Researcher: The target is small ribosomal subunit protein bS16 from Acidimicrobiales: MSVKLRLVRMGKKKRPTYRVIAADARSPRDGRFIEVLGTYNPVTKVVVEADGTGPSSPADIKIDSEKALKWLRQGAQPTERVRKLLEISGTWDQFKGGSN

The starting binder is a nanobody: QVQLVESGGGMVQPGGSLRLSCAASGFPIQYFYMSWVRRAPGKGPEWVSYIDFLGLVILYADSVKGRFTISRDNAKNTLYLQMNSLKPEDTALYYCARIDAGTPSFDYWGQGTQVTVSS

Where do they meet?

Modeller: The binder's CDR2 sits against target Y18, Y40, P42 and a helix bearing R81, K84, L85 and I88. CDR1 also reaches that helix, while CDR3 and some framework residues meet the target stretch from V46 to P58. Numbering is sequential along each chain, not an antibody scheme. All structures here are computed, and the effects on binding are predicted from them rather than measured.

Researcher: What does the first step, F106->D in CDR3, do?

Modeller: It is predicted to diminish binding. The phenylalanine lies against target V46, V48, T53 and G54, and a small, charged aspartate probably cannot replace that cover, though the variant has no reliable pose. The parent sequence, meaning the best design so far, stays as it is.

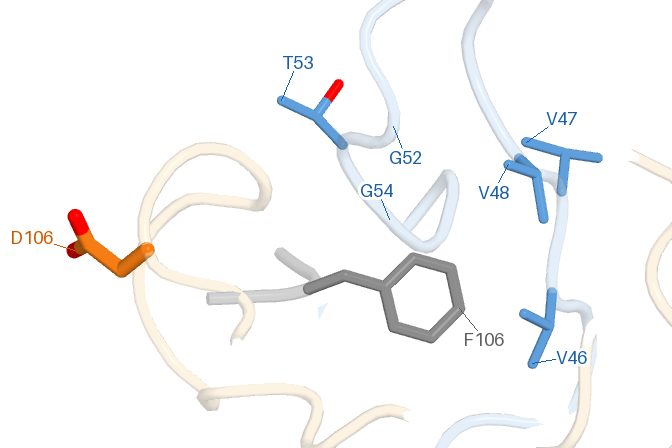
F106->D is laid onto the earlier pose near target V46, V48, T53 and G54, with the old side chain gray, the new one orange and target residues blue. Each close-up shows one of several predicted models, with close polar atoms joined by dashes; the discussion ignores those that don't recur across predictions.

Researcher: And D52->A, in CDR2?

Modeller: The predicted effect is negative. Binder D52 hydrogen-bonds to target Y40, which alanine's methyl group cannot do. Losing that bond is the likely cost, but the new contacts are uncertain.

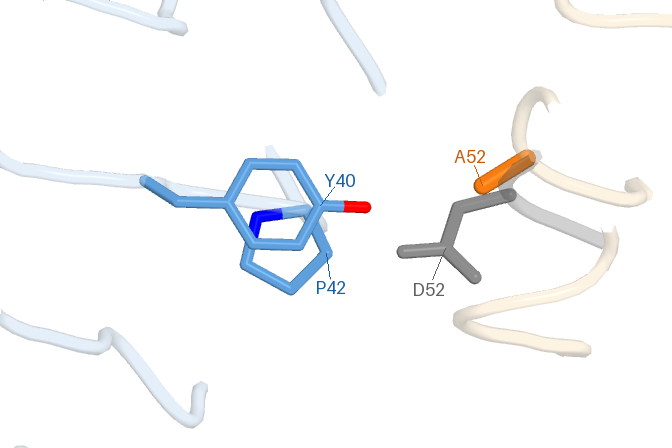
D52->A is shown with target Y40 and P42.

Researcher: What about V57->Y in the same loop?

Modeller: This is also predicted to diminish binding. Valine rests on target P42. The tyrosine cannot be placed with confidence, so it is only an inference that its ring is too bulky there.

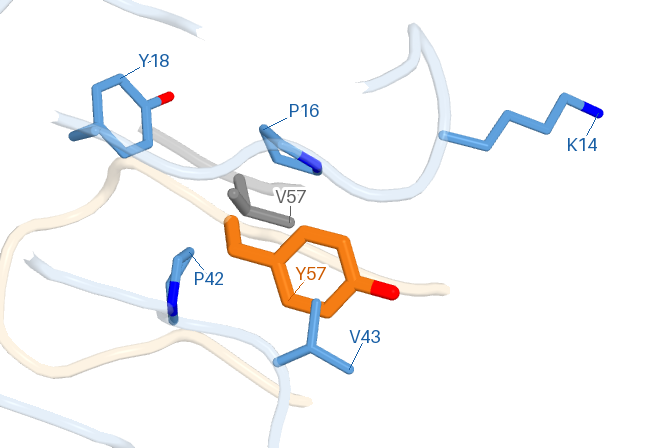
V57->Y appears with target P16, Y18, P42 and V43.

Researcher: How does P104->G in CDR3 fare?

Modeller: It is predicted to boost binding, and it enters the parent sequence. Proline lies against target P55, S57 and P58, whereas glycine only grazes G54, P55 and P58. Elsewhere, binder P45 gains a contact with target A50. The reduced local contact does not explain the gain; perhaps a more flexible backbone lets CDR3 settle better.

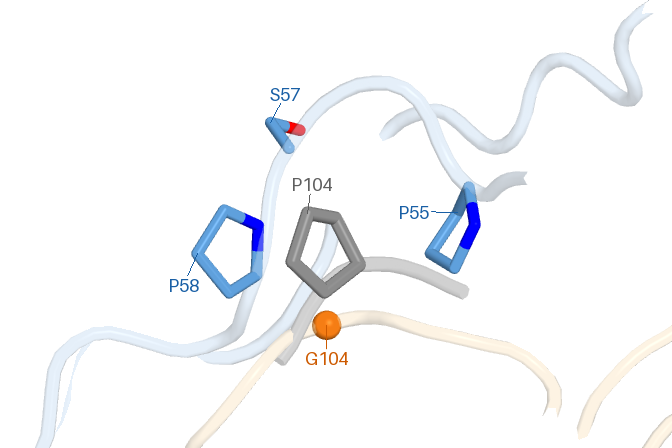
P104->G is shown beside target P55, S57 and P58.

Researcher: What happens with L54->E in CDR2?

Modeller: The predicted effect is strongly negative. Leucine nestles among target Y40, R81, K84 and L85, and its backbone hydrogen-bonds to R81. No dependable pose emerges for glutamate. Arginine and lysine may look inviting to an acid, but their long hydrocarbon stems probably help form a greasy pocket here.

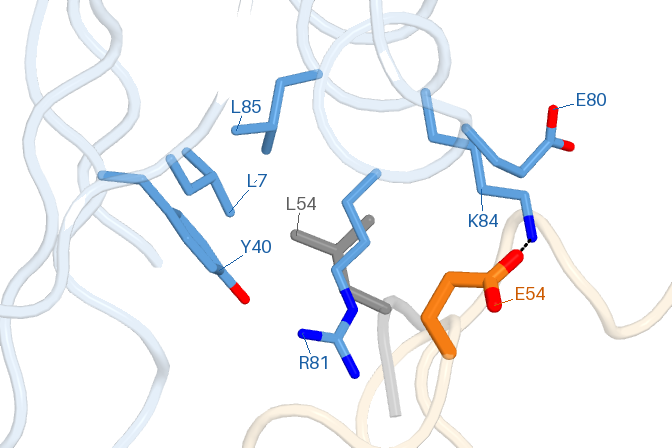
L54->E is drawn among target Y40, R81, K84 and L85.

Researcher: And Y50->R, at the start of CDR2?

Modeller: Binding is predicted to diminish sharply. The tyrosine touches target V43 and V46 and hydrogen-bonds to the backbone of V43. Arginine's position is unresolved, but a flexible, charged chain is plausibly a poor substitute for a ring against two valines.

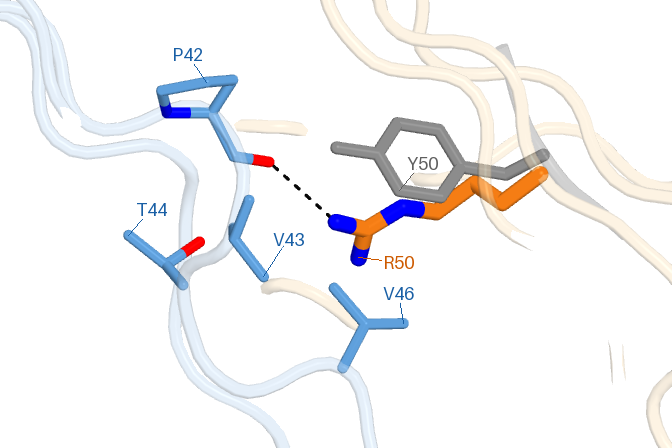
Y50->R is shown with target P42, V43, T44 and V46.

Researcher: What does L54->I give?

Modeller: A negative predicted effect, though smaller than with glutamate. Isoleucine is as hydrophobic as leucine but branches closer to the backbone. With no trustworthy pose to inspect, I can only infer that the pocket between target Y40 and the helix selects for shape too.

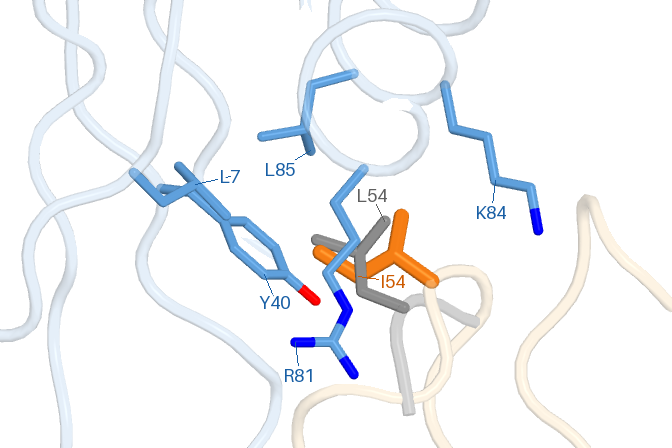
L54->I appears among target L7, Y40, R81, K84 and L85.

Researcher: How about D52->Y?

Modeller: It is predicted to diminish binding greatly. The aspartate that bonds to target Y40 gives way to a large ring whose placement is uncertain. Since alanine also loses ground, the position seems to need a short hydrogen-bonding group, and tyrosine may add crowding.

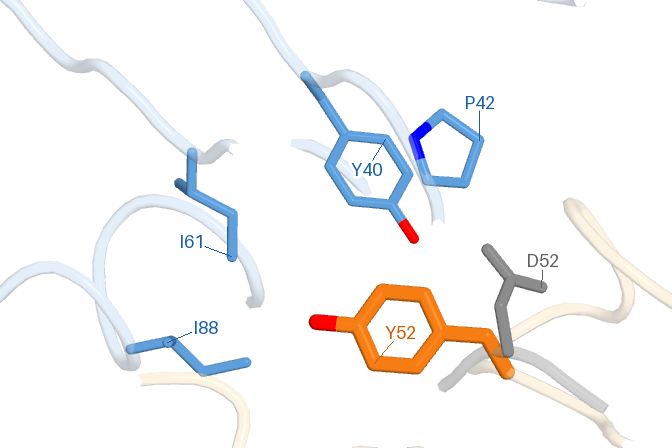
D52->Y is laid onto the earlier pose, with target Y40, P42, I61 and I88.

Researcher: What comes of G102->F in CDR3?

Modeller: The predicted effect is positive, so the substitution is kept. Glycine has no stable contact with the target, while phenylalanine reaches target I61 and I88. The ring probably helps by covering these hydrophobic side chains, and no existing side-chain contact is given up for it.

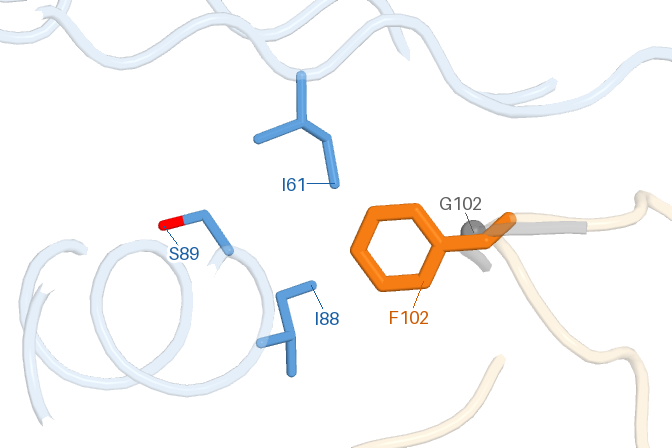
G102->F is shown with target I61, I88 and S89.

Researcher: And F106->K, further along that loop?

Modeller: This step is predicted to boost binding and is carried forward. Phenylalanine's contacts with target V46, V48 and G54 give way to a lysine that lies along T53 and hydrogen-bonds to the backbone of T53 and G54. Lysine can donate hydrogen bonds to backbone carbonyls and aspartate cannot, which may explain their opposite outcomes.

The wider interface shifts too. Binder V37 and P45 now touch target T53, and binder Y33 trades contact with target V43 for a hydrogen bond to the backbone of P42. Target K84 loses its hydrogen bond with binder Q30 and its contact with binder Y31.

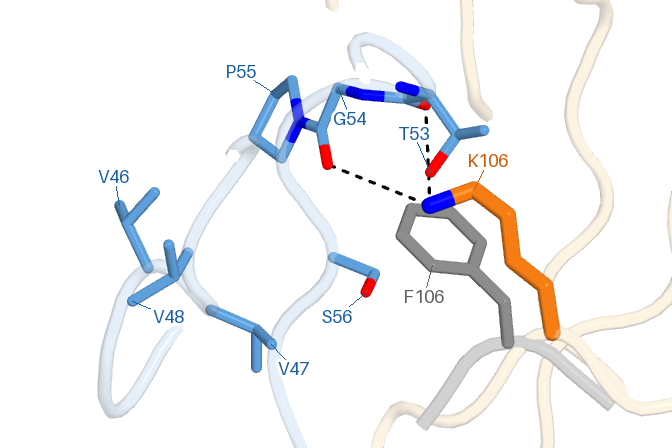
F106->K is drawn with target V46, V48, T53 and G54.

Researcher: Back in CDR2, what does L54->D do?

Modeller: Its predicted effect is strongly negative. Aspartate touches target K84 and forms a salt bridge with it, but leucine's contacts with Y40, R81 and L85 disappear, as does the backbone bond to R81. Binder Y31 gains target I88, yet binder L56 loses target Y40, and CDR3 loses hydrogen bonds to target G54 and S56. A salt bridge apparently cannot repay the loss of a well-filled pocket.

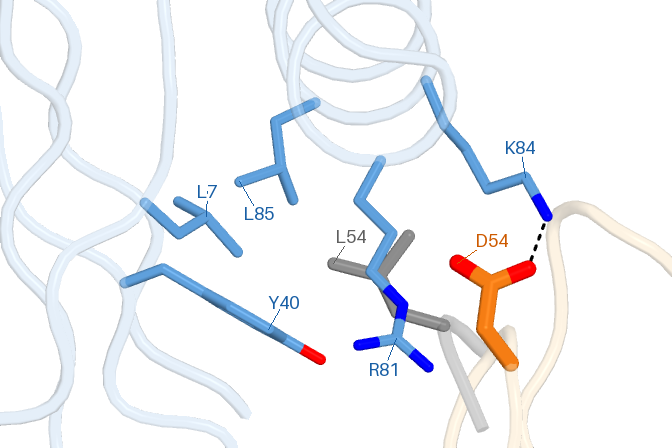
L54->D is shown among target Y40, R81, K84 and L85.

Researcher: And nearby, L56->H?

Modeller: That is predicted to diminish binding severely. This leucine lies against target Y18, Y40 and R81. The histidine variant has no clear arrangement, but a flat, more polar ring may fit poorly where leucine covers two tyrosines and an arginine.

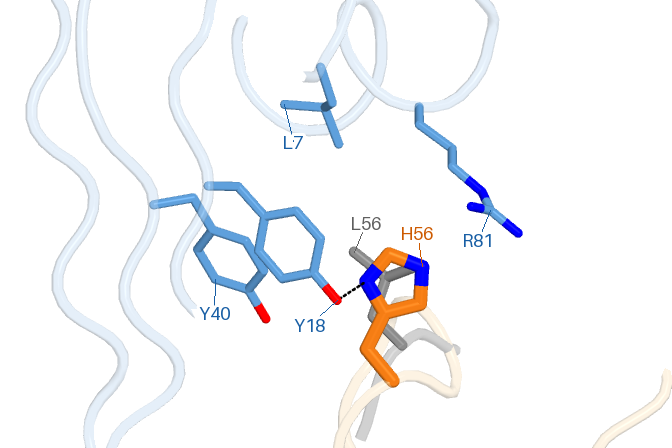
L56->H appears with target L7, Y18, Y40 and R81.

Researcher: What about Y31->K in CDR1?

Modeller: The predicted effect is large and negative. Tyrosine both leans on target E87 and hydrogen-bonds to it. Lysine makes no lasting contact despite its complementary charge, and binder F53 also loses its contact with target K84. The rigid ring probably holds its donor in place better than a mobile lysine can.

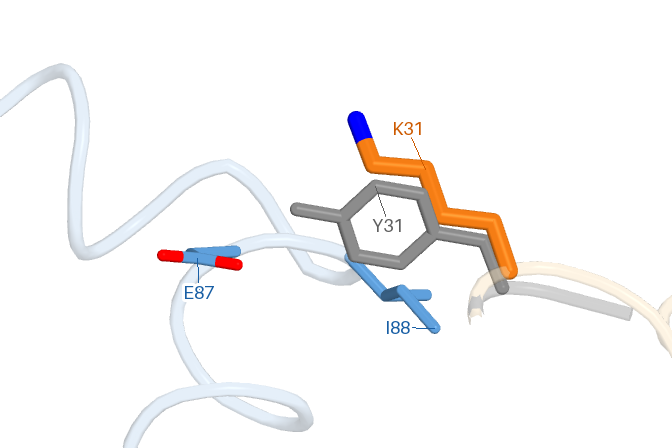
Y31->K is shown beside target E87 and I88.

Researcher: How does A101->V in CDR3 turn out?

Modeller: It is predicted to boost binding and joins the parent sequence. The backbone-to-backbone hydrogen bond with target A59 remains, and valine adds a contact with target I88. Its extra methyl groups likely extend the hydrophobic cover that binder F102 provides.

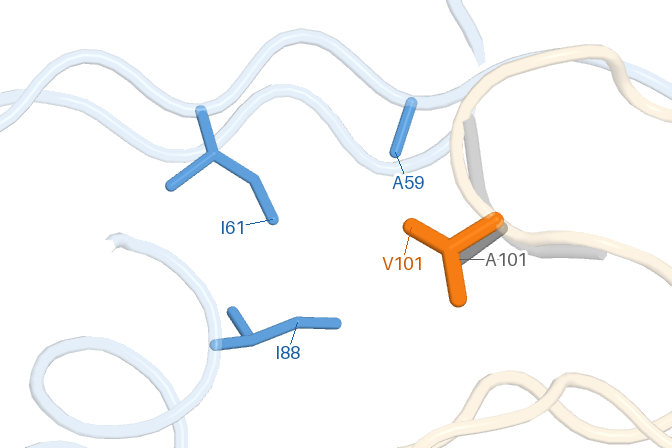
A101->V is drawn with target A59, I61 and I88.

Researcher: And Q30->E in CDR1?

Modeller: Predicted binding is essentially unchanged, so Q30 stays. Either side chain rests against target K84. Glutamate also sits near the like charge of target E87, and binder K106 loses its bond to target G54. Attraction to K84 may offset those costs.

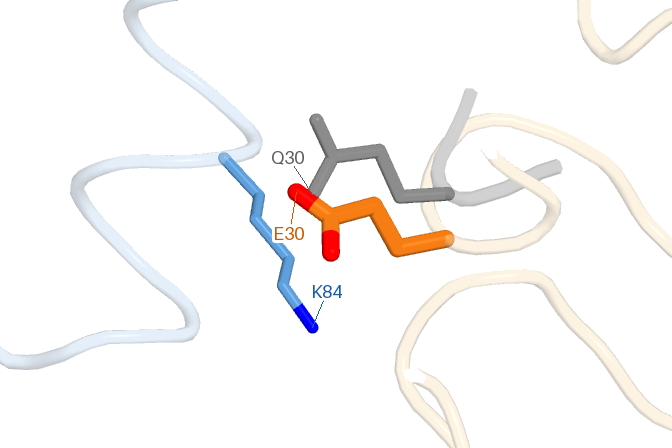
Q30->E is shown with target K84.

Researcher: What does T103->V in CDR3 do?

Modeller: The predicted effect is neutral, and the parent sequence keeps T103. Both residues merely brush target P58. Binder G104 gains a backbone bond with target S57, while binder K106 gains a hydrogen bond to target S56 and loses the one to G54. These changes seem to balance.

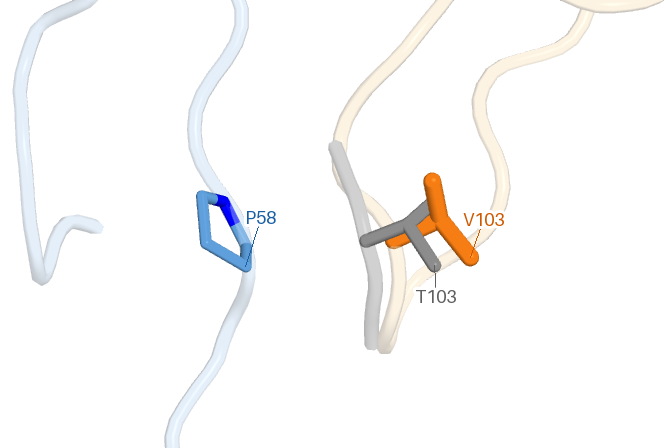
T103->V is shown with target P58.

Researcher: Which design is best overall?

Modeller: The one carrying A101->V + G102->F + P104->G + F106->K, all in CDR3. It is predicted to bind far better than the start, with moderate confidence in its modelled interface. Its sequence is: QVQLVESGGGMVQPGGSLRLSCAASGFPIQYFYMSWVRRAPGKGPEWVSYIDFLGLVILYADSVKGRFTISRDNAKNTLYLQMNSLKPEDTALYYCARIDVFTGSKDYWGQGTQVTVSS

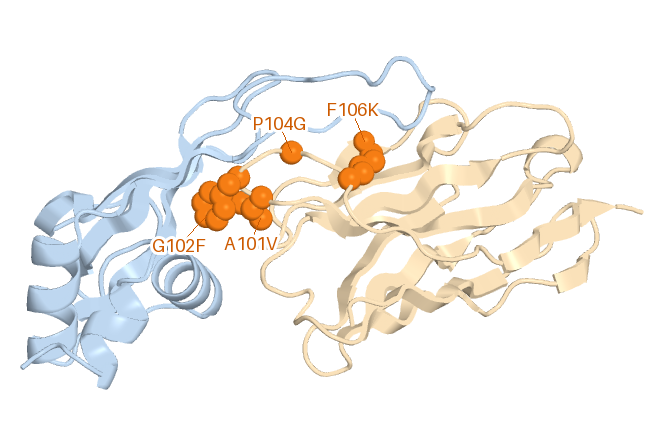
The whole final complex shows the target in pale blue, the binder in pale orange and the side chains that differ from the start as orange spheres.

Researcher: So what does this target want from a binder?

Modeller: The predictions favor a hydrophobic core, with binder F53, L54 and L56 around target Y40 and the helix, extended by V101 against target I88 and F102 against I61 and I88. Around it they favor well-placed hydrogen bonds: a short aspartate at binder position 52 for target Y40, a tyrosine at 31 for target E87, and a lysine at 106 for the target backbone at T53 and G54. Glycine is preferred to proline at binder position 104, and tyrosine to arginine at 50, where the ring lies against target P55 in the final model.

Binder positions 30 and 103 tolerate the similarly sized replacements tried, without predicted gain. The predictions argue against charged or polar replacements for the core leucines, altered branching at 54, tyrosine's bulk at 52 or 57, an acid at 106, and trading a fitted side chain for a charged one merely because an opposite charge lies nearby.